A tryptophan, second to last in its chain, marks a binding site rich in oily side chains on fatty-acid and retinol-binding protein 1 from Ancylostoma. Here a 93-residue minibinder is edited against this target, and each mutant is compared with its parent, the best design so far. All structures and binding effects are computed estimates that only experiments could confirm.

Target sequence: MLEPLEAMPERLKTFLTGLSDQERAVMEEVFMKNLGKYKSYEEVKAAVEAKSPELAAKLYQPTSWLDEKAAALGPEARAYYNAMEERARRYQAYFYTGKRPTDAELKQSMVEDVNGYRALSAAGKADFQKQFPVLAKFLGSDEFYKEVQAWG

Starting binder: SEREIDVRAVDFKNDPDDGTTYLTFEVNIYNPDGSVTTVTVIVEISDDDVKLYVYGDDDDDKKIAELVIVYVLLLISVLDLPSDLDLLFRFPR

In silico complex, binder last:
């Protein structure tokens, strides 16, 4: 089903594969083994900073690369990207509030993302593909579309 | 659909011999009857490839979990990466 994920977004892959043994140990200690120990984002950030300033820099320094790629989009593709980002932010907020999305909410979000991409003009698709080739490959996949439609 | 879903990243490892990274997720499906089904998804990341291995008893639950993990990985790519790693690890703010 998921052959379109042949190439994970390069930035995430580089982050995950580029961690030192010490950075991996800190990730495991803070984020996996001791997740319940911390009571806020600020406590987690402080713990990471104390244990590995290098990892904290990788996790908590802002990057502009997404802003640059989004800024390079023309108006049609940009509008689609903004809508997709807004949906992604909604699910990020669910994690922080302790709420869980329902099947229907997840399916609807996936359907909106896939249908929105498929509704772009040929020029809009080409524009988006240039900046986000991995996302475009996946969002344009007939296999992903089929699996999302069949959910339920 | 009235089921609820959450995702937890529960482990990651790097094979020192070839640099392959394994990221393990647990996808929890909360059913209306109060039962919870857990499907384990391992994402294998190598130089040229990403593969998913899905472990569970029910084929339909396994397909849902796989789809959810693919979607989580896609969502991370449209968000600011430093703050978006919280999606993988589910931090309260």
């Amino acid at each position: 089903m998921l052959e379109p994920l042949e190439a994970m977004p390069e930035r995430l892959k580089t982050f995950l594969t580029g961690l030192s043994d010490q950075e991996r140990a800190v990730m495991e200690e803070v984020f996996m083994k001791n997740l319940g120990k911390y009571k806020s984002y600020e406590e987690v950030k402080a713990a990471v900073e104390a244990k590995s300033p290098e990892l904290a820099a990788k996790l908590y320094q802002p990057t502009s690369w997404l802003d640059e790629k989004a800024a390079a989009l023309g108006p049609e593709a940009r509008a689609y990207y903004n809508a997709m980002e807004e949906r992604a932010r909604r699910y990020q907020a669910y994690f922080y509030t302790g709420k869980r999305p329902t099947d229907a909410e997840l399916k609807q979000s996936m359907v909106e993302d896939v249908n929105g991409y498929r509704a772009l003009s040929a020029a809009g698709k080409a524009d988006f593909q240039k900046q986000f080739p991995v996302l475009a490959k996946f969002l344009g996949s007939d296999e992903f579309y089929k699996e999302v439609q069949a959910w339920g | 659909s009235e089921r609820e879903i959450d995702v937890r990243a529960v482990d990651f490892k790097n094979d020192p011999d070839d640099g392959t990274t394994y990221l393990t997720f647990e996808v929890n499906i909360y059913n209306p009857d109060g039962s919870v089904t857990t499907v384990t998804v391992i994402v294998e990341i190598s130089d040229d490839d990403v593969k998913l291995y899905v472990y569970g008893d029910d084929d339909d639950d396994k397909k849902i979990a796989e789809l959810v993990i693919v979607y989580v990985l896609l969502l991370i790519s449209v968000l600011d990466l430093p703050s978006d790693l919280d999606l993988l690890f589910r931090f309260p703010r």

## Mutant 1: positions 71 and 83

Changing binder tyrosine 71 to threonine and serine 83 to glycine is predicted to diminish binding sharply. The mutant has no reliable docked position. In the parent, Tyr71 reaches from the first helix to hydrogen-bond with the target's Ser109 and Asp113 and lie against Met110. Threonine is probably too short for this, though glycine could also loosen the second helix.

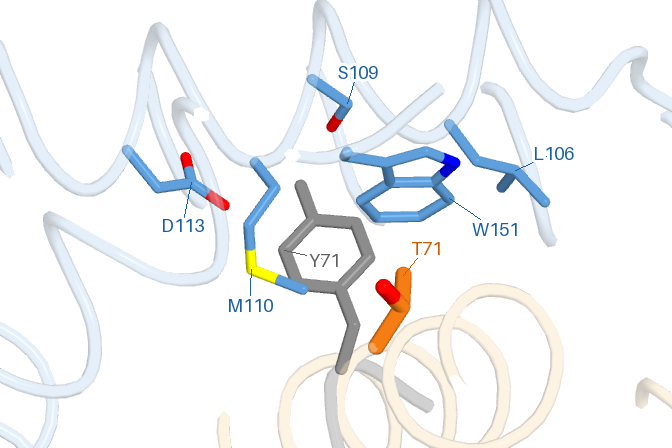
Tyrosine 71 to threonine near target Ser109, Met110 and Asp113, with the old side chain gray, the new one orange and target residues blue. Dashes in these pictures mark polar contacts in a single prediction; only those that persist from model to model count as bonds in the text.

## Mutant 2: positions 85 and 91

With leucine 85 to tyrosine and phenylalanine 91 to tyrosine, predicted binding holds steady, and the parent stays. Residue 85 keeps target Phe15 and trades Leu59 for Met27 and Phe31. Residue 91 keeps target Leu35 and trades Val44 for Met32. Exchanging one oily neighbor for another seems to bring little net gain.

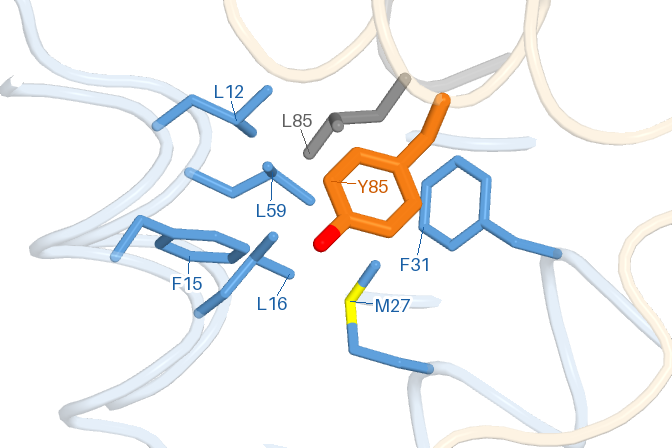
Leucine 85 to tyrosine among target Phe15, Met27, Phe31 and Leu59.

## Mutant 3: positions 66, 67, 79 and 81

Glutamate 66 to serine, leucine 67 to valine, leucine 79 to tyrosine and leucine 81 to glutamine together are predicted to diminish binding greatly. Ser66 loses target Met1, and Val67 keeps only Met110 and Trp151 from a broad patch. Tyr79 shifts from target Arg89 toward Glu85, while polar Gln81 leaves Leu12. Lost nonpolar contact is a plausible cause, but no single edit can be blamed.

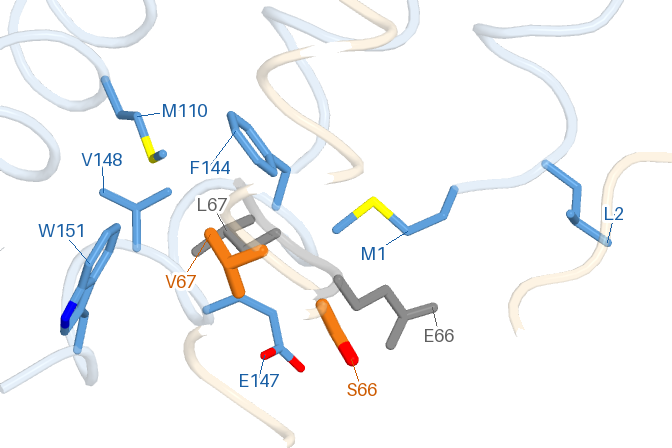
Leucine 67 to valine and glutamate 66 to serine near target Met1, Met110 and Trp151.

## Mutant 4: positions 6 and 89

A steep drop in predicted binding follows aspartate 6 to tyrosine and phenylalanine 89 to tyrosine. The contacts hardly explain it: residue 6 still meets target Arg100, and residue 89 adds Leu16 to Met27, Phe31 and Met32. Possibly the new hydroxyl at 89 is costly to bury among such oily partners.

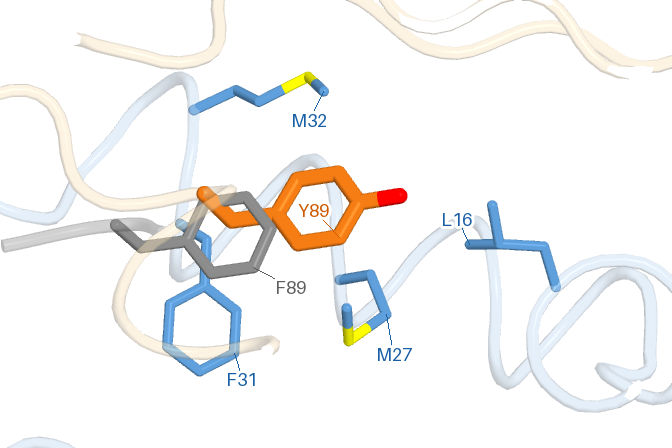
Phenylalanine 89 to tyrosine beside target Leu16, Met27, Phe31 and Met32.

## Mutant 5: positions 78 and 89

Valine 78 to serine, paired with phenylalanine 89 to tyrosine, is predicted to diminish binding. At the end of the binder's first helix, Ser78 keeps target Leu135 but loses Met84 and Tyr81, including a backbone hydrogen bond. Tyr89 now finds no stable partner. Both edits add polarity to a greasy surface, which may explain the loss.

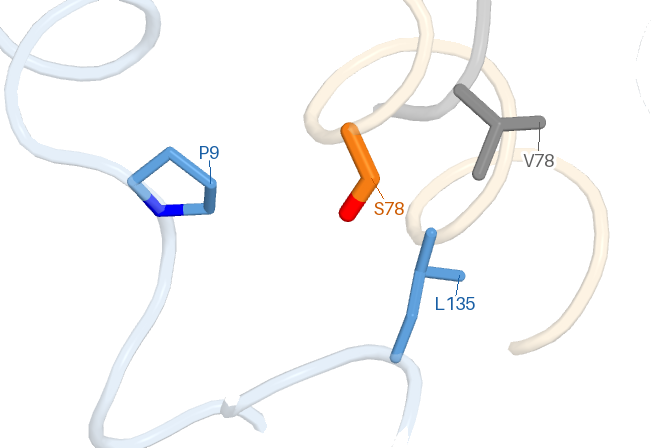
Valine 78 to serine near target Pro9 and Leu135, with the old binder laid onto the new pose.

## Mutant 6: positions 45 and 50

Isoleucine 45 to valine and valine 50 to alanine are predicted to boost binding, and this mutant becomes the parent. Both shrink side chains on neighboring binder strands. Val45 only grazes target Met8 and Lys13, while Ala50 keeps Leu5 and releases Met8.

Elsewhere, binder Val68 gains target Trp151 and binder Phe12 gains a backbone hydrogen bond to target Arg24, although bonds to target Lys13 disappear. Less bulk may let the binder settle more comfortably.

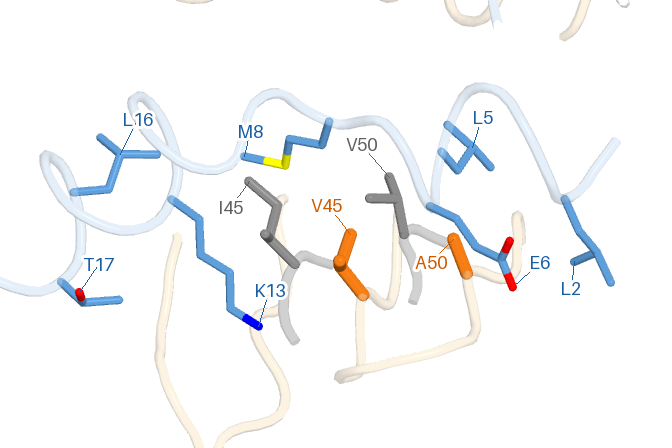
Valine 50 to alanine and isoleucine 45 to valine facing target Leu5, Met8 and Lys13.

## Mutant 7: positions 71 and 75

Tyrosine 71 to arginine with leucine 75 to methionine is predicted to diminish binding severely. Arg71 forms a salt bridge with target Asp113 and still hydrogen-bonds to Ser109, but loses the bond to its backbone and some close packing. Met75 keeps target Ala88 and loses Tyr91. A complementary charge apparently cannot make up for the fit of the original pair.

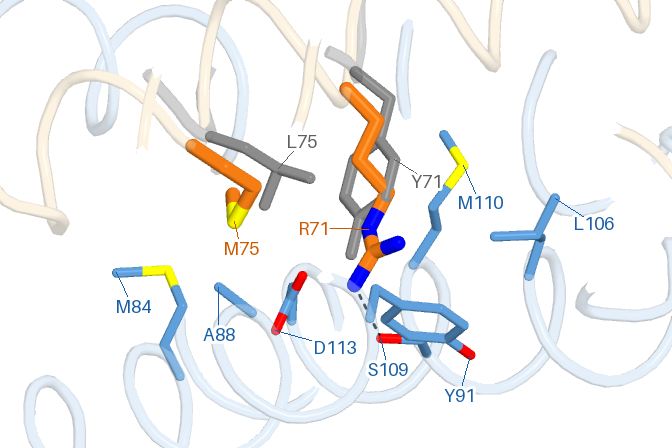
Tyrosine 71 to arginine and leucine 75 to methionine near target Ala88, Tyr91, Ser109 and Asp113.

## Mutant 8: positions 63, 77, 85 and 92

Lysine 63 to arginine, serine 77 to histidine, leucine 85 to isoleucine and proline 92 to glycine are predicted to boost binding, and all are carried forward. Where Ser77 met only target Leu135, His77 also reaches Pro9 and Val134 and hydrogen-bonds to the backbone of Ala7. Its ring offers both surface and a polar nitrogen, making it a likely but unproven contributor.

Ile85 keeps target Phe15, Met27 and Phe31 but drops Leu59. Gly92 gives up target Leu35, and Arg63 has no lasting contact.

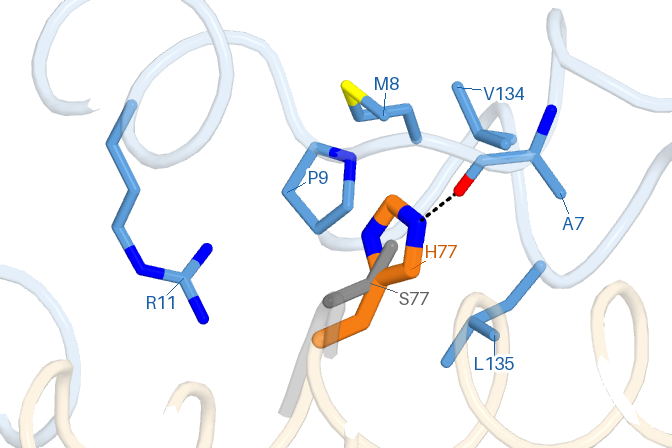
Serine 77 to histidine among target Ala7, Pro9, Val134 and Leu135.

## Mutant 9: positions 14 and 76

Asparagine 14 to lysine and isoleucine 76 to serine give a predicted boost in binding, making a new parent. On the binder's first strand, Lys14 adds a hydrogen bond to the backbone of target Thr17, despite lying near the like-charged Arg24. Ser76 preserves isoleucine's contact with target Pro9 and its backbone bond to Arg11, suggesting that bulk is unnecessary there. Either edit could supply the gain.

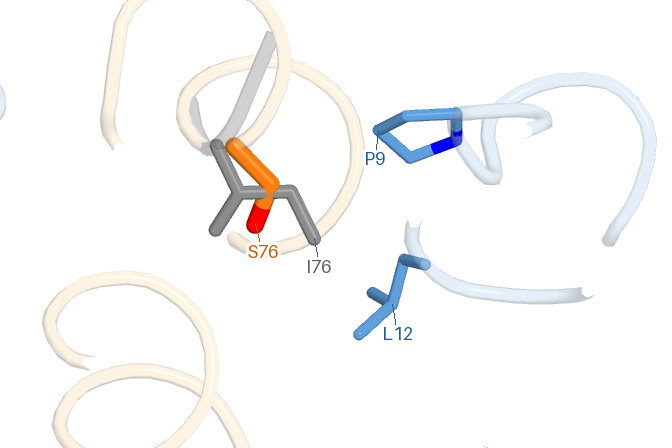
Isoleucine 76 to serine beside target Pro9 and Leu12.

## Mutant 10: positions 5, 14, 48 and 71

Predicted binding falls heavily with isoleucine 5 to tyrosine, lysine 14 to aspartate, aspartate 48 to glycine and tyrosine 71 to valine. No dependable pose emerges. In the parent, Ile5 nestles against target Leu106 and Trp151, where tyrosine might be crowded, and valine cannot reproduce Tyr71's hydrogen bond to target Asp113. The edits at 14 and the peripheral 48 may also contribute.

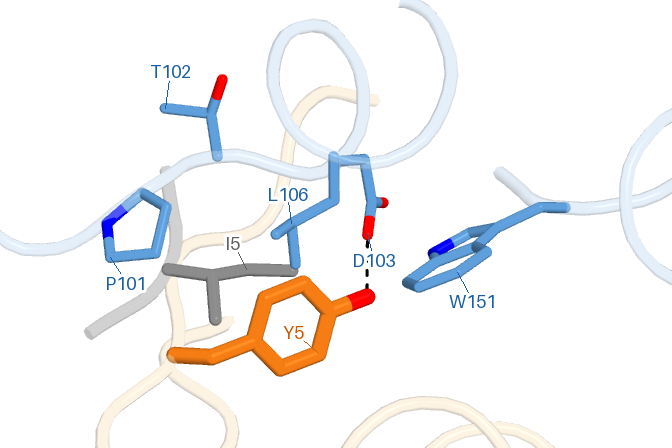
Isoleucine 5 to tyrosine near target Pro101, Leu106 and Trp151.

## Mutant 11: positions 12, 74, 80 and 93

Phenylalanine 12 to methionine, leucine 74 to histidine, aspartate 80 to methionine and arginine 93 to tyrosine are predicted to diminish binding markedly. Met12 loses target Leu16, and Tyr93 abandons Phe95, Gly98 and Lys99. His74 hydrogen-bonds to the backbone of target Pro4 but leaves Ala7, Leu135 and Phe144, perhaps being too polar for that patch. Met80's new contact with target Trp65 does not compensate.

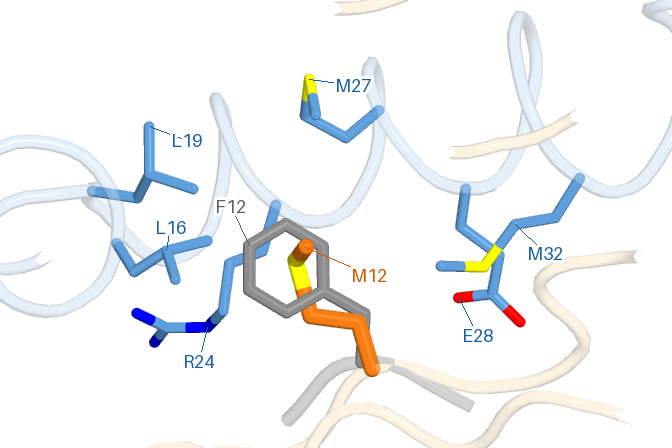
Phenylalanine 12 to methionine among target Leu16, Leu19, Arg24, Met27 and Met32.

## Mutant 12: positions 14 and 90

Lysine 14 to tyrosine and arginine 90 to lysine leave predicted binding essentially unchanged, so neither is kept. Tyr14 still rests on target Arg24 without the Thr17 bond, which therefore looks dispensable. Lys90 loses target Phe31 but retains Leu35, Phe95 and the hydrogen bond to Tyr96, so another long, basic side chain seems adequate.

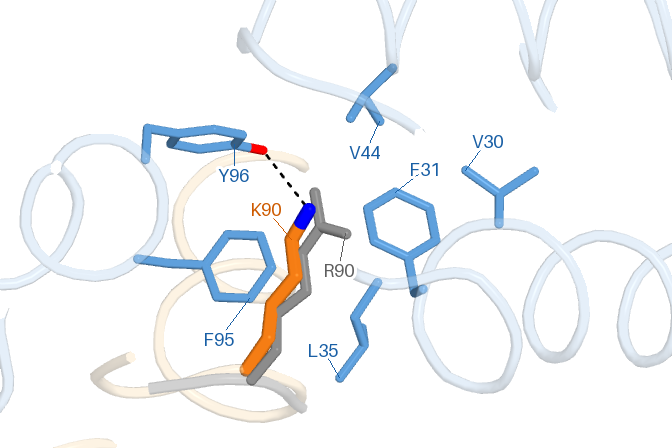
Arginine 90 to lysine near target Phe31, Leu35, Phe95 and Tyr96.

## Mutant 13: positions 14 and 67

Lysine 14 to arginine plus leucine 67 to alanine makes little difference to predicted binding, and the parent stands. Arg14 stays against target Arg24, without the Thr17 bond. Ala67 keeps target Trp151 but loses Met110, Phe144 and Val148. The contacts do not explain this tolerance, which cautions against blaming mutant 3 on position 67 alone.

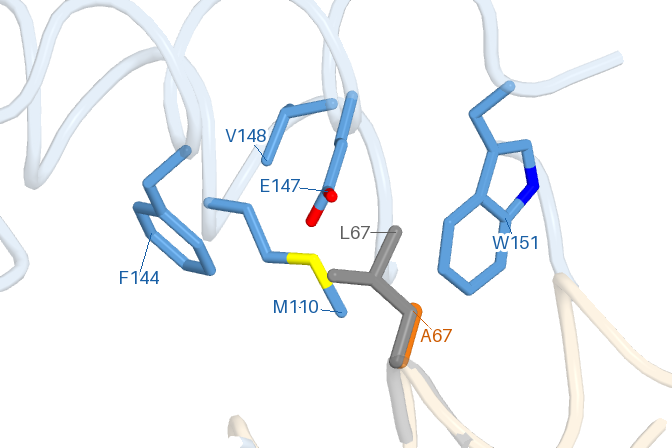
Leucine 67 to alanine facing target Met110, Phe144, Val148 and Trp151.

## Mutant 14: positions 52 and 74

Leucine 52 to alanine and leucine 74 to isoleucine are predicted to diminish binding substantially. On the binder's fourth strand, Ala52 no longer reaches target Leu5. Ile74 keeps target Leu135, Phe138 and Phe144 but loses Ala7. A gap at 52, or a side chain branching close to the helix backbone at 74, could spoil the fit.

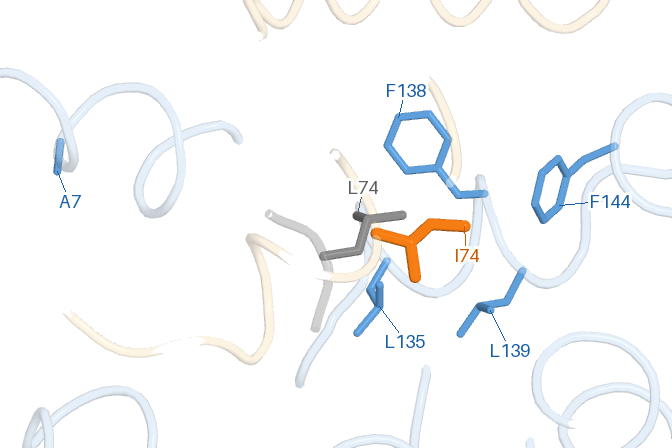
Leucine 74 to isoleucine beside target Ala7, Leu135, Phe138 and Phe144.

## Mutant 15: positions 76 and 78

Serine 76 to methionine and valine 78 to tyrosine bring a large predicted loss of binding. Met76 only brushes target Leu12, forfeiting Pro9 and the backbone bond to Arg11. Tyr78 keeps target Tyr81 and Met84 and swaps Glu85 for Leu135. The longer side chains may push this end of the helix out of place.

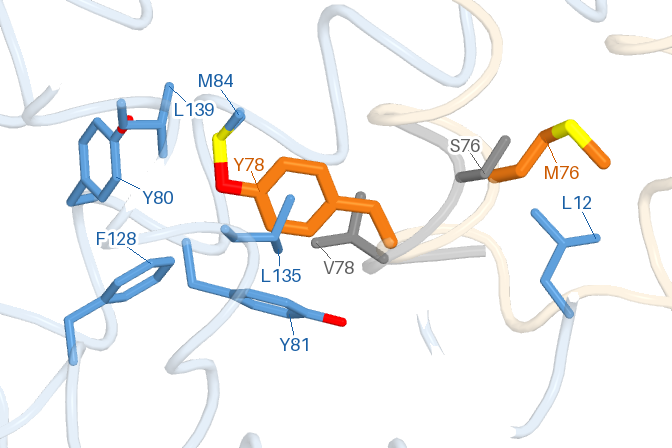
Valine 78 to tyrosine and serine 76 to methionine near target Leu12, Tyr81, Met84 and Leu135.

## Mutant 16: positions 11 and 90

Changing aspartate 11 to asparagine and arginine 90 to glutamine is predicted to diminish binding. Asn11 removes a negative charge near target Glu28, which might seem helpful. Gln90, however, loses target Phe31 and the hydrogen bond to Tyr96. Lysine kept that bond in mutant 12, hinting that reach or positive charge matters here.

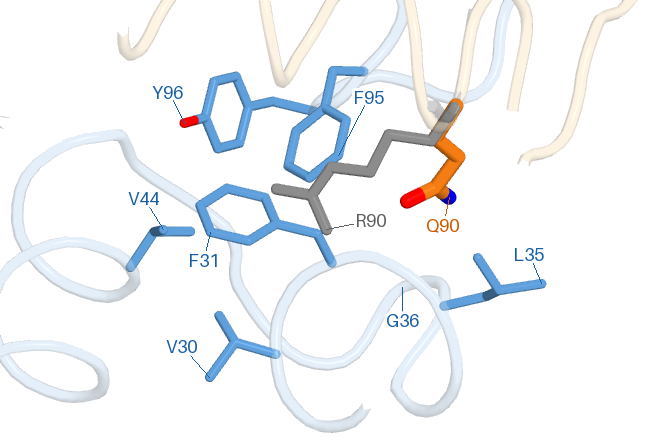
Arginine 90 to glutamine near target Phe31, Leu35, Phe95 and Tyr96.

## Mutant 17: positions 67 and 87

Predicted binding diminishes with leucine 67 to methionine and leucine 87 to glycine. Met67 retains leucine's partners and adds target Glu147, whereas Gly87 loses target Tyr91 and Gln92. Glycine is the likelier cause, since it removes packing and tends to destabilize helices, but the edits are not tested separately.

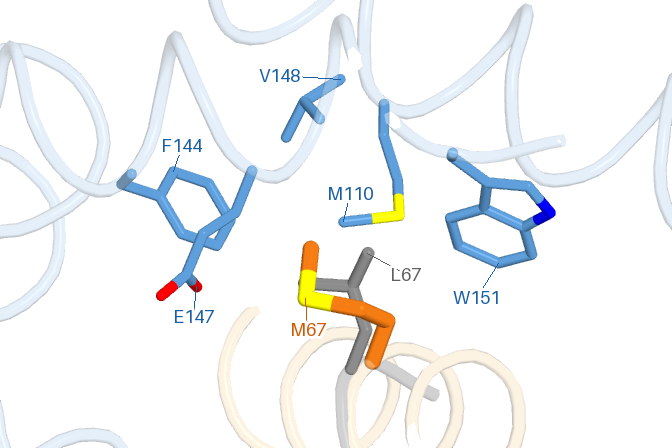
Leucine 67 to methionine among target Met110, Phe144, Glu147, Val148 and Trp151.

## What the predictions favor

The best design is mutant 9, which also carries the edits of mutants 6 and 8. It is predicted to bind far better than the starting binder, with a confidently modelled interface.

Final binder: SEREIDVRAVDFKKDPDDGTTYLTFEVNIYNPDGSVTTVTVIVEVSDDDAKLYVYGDDDDDKRIAELVIVYVLLLSHVLDLPSDIDLLFRFGR

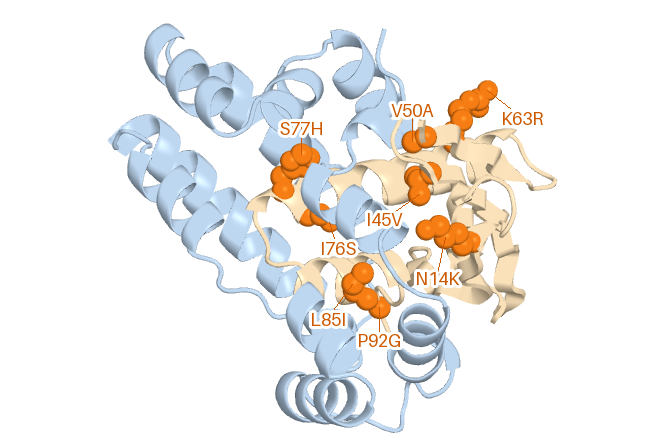
The final complex, with the target pale blue, the binder pale orange and side chains that differ from the start as orange spheres.

The predictions favor well-fitted nonpolar side chains with selected hydrogen bonds, although paired and grouped edits leave individual roles uncertain. On the binder's first helix, they favor Tyr71 facing target Ser109 and Asp113, Leu74 against target Leu135 and Phe138, His77 by target Pro9, and compact Ser76 and Val78. On the strands, Ile5, Phe12 and Leu52 cover oily target patches, while Val45 and Ala50 can be small. The second helix offers Ile85 and Phe89 around target Met27 and Leu87 to target Tyr91, followed by a long, basic residue at 90 that reaches target Tyr96.

Binder positions 14 and 67 allow some variety. The predictions discourage replacing Tyr71 or Leu74, adding a hydroxyl at 89, lengthening 76 and 78 together, and cutting back Leu52 or Leu87.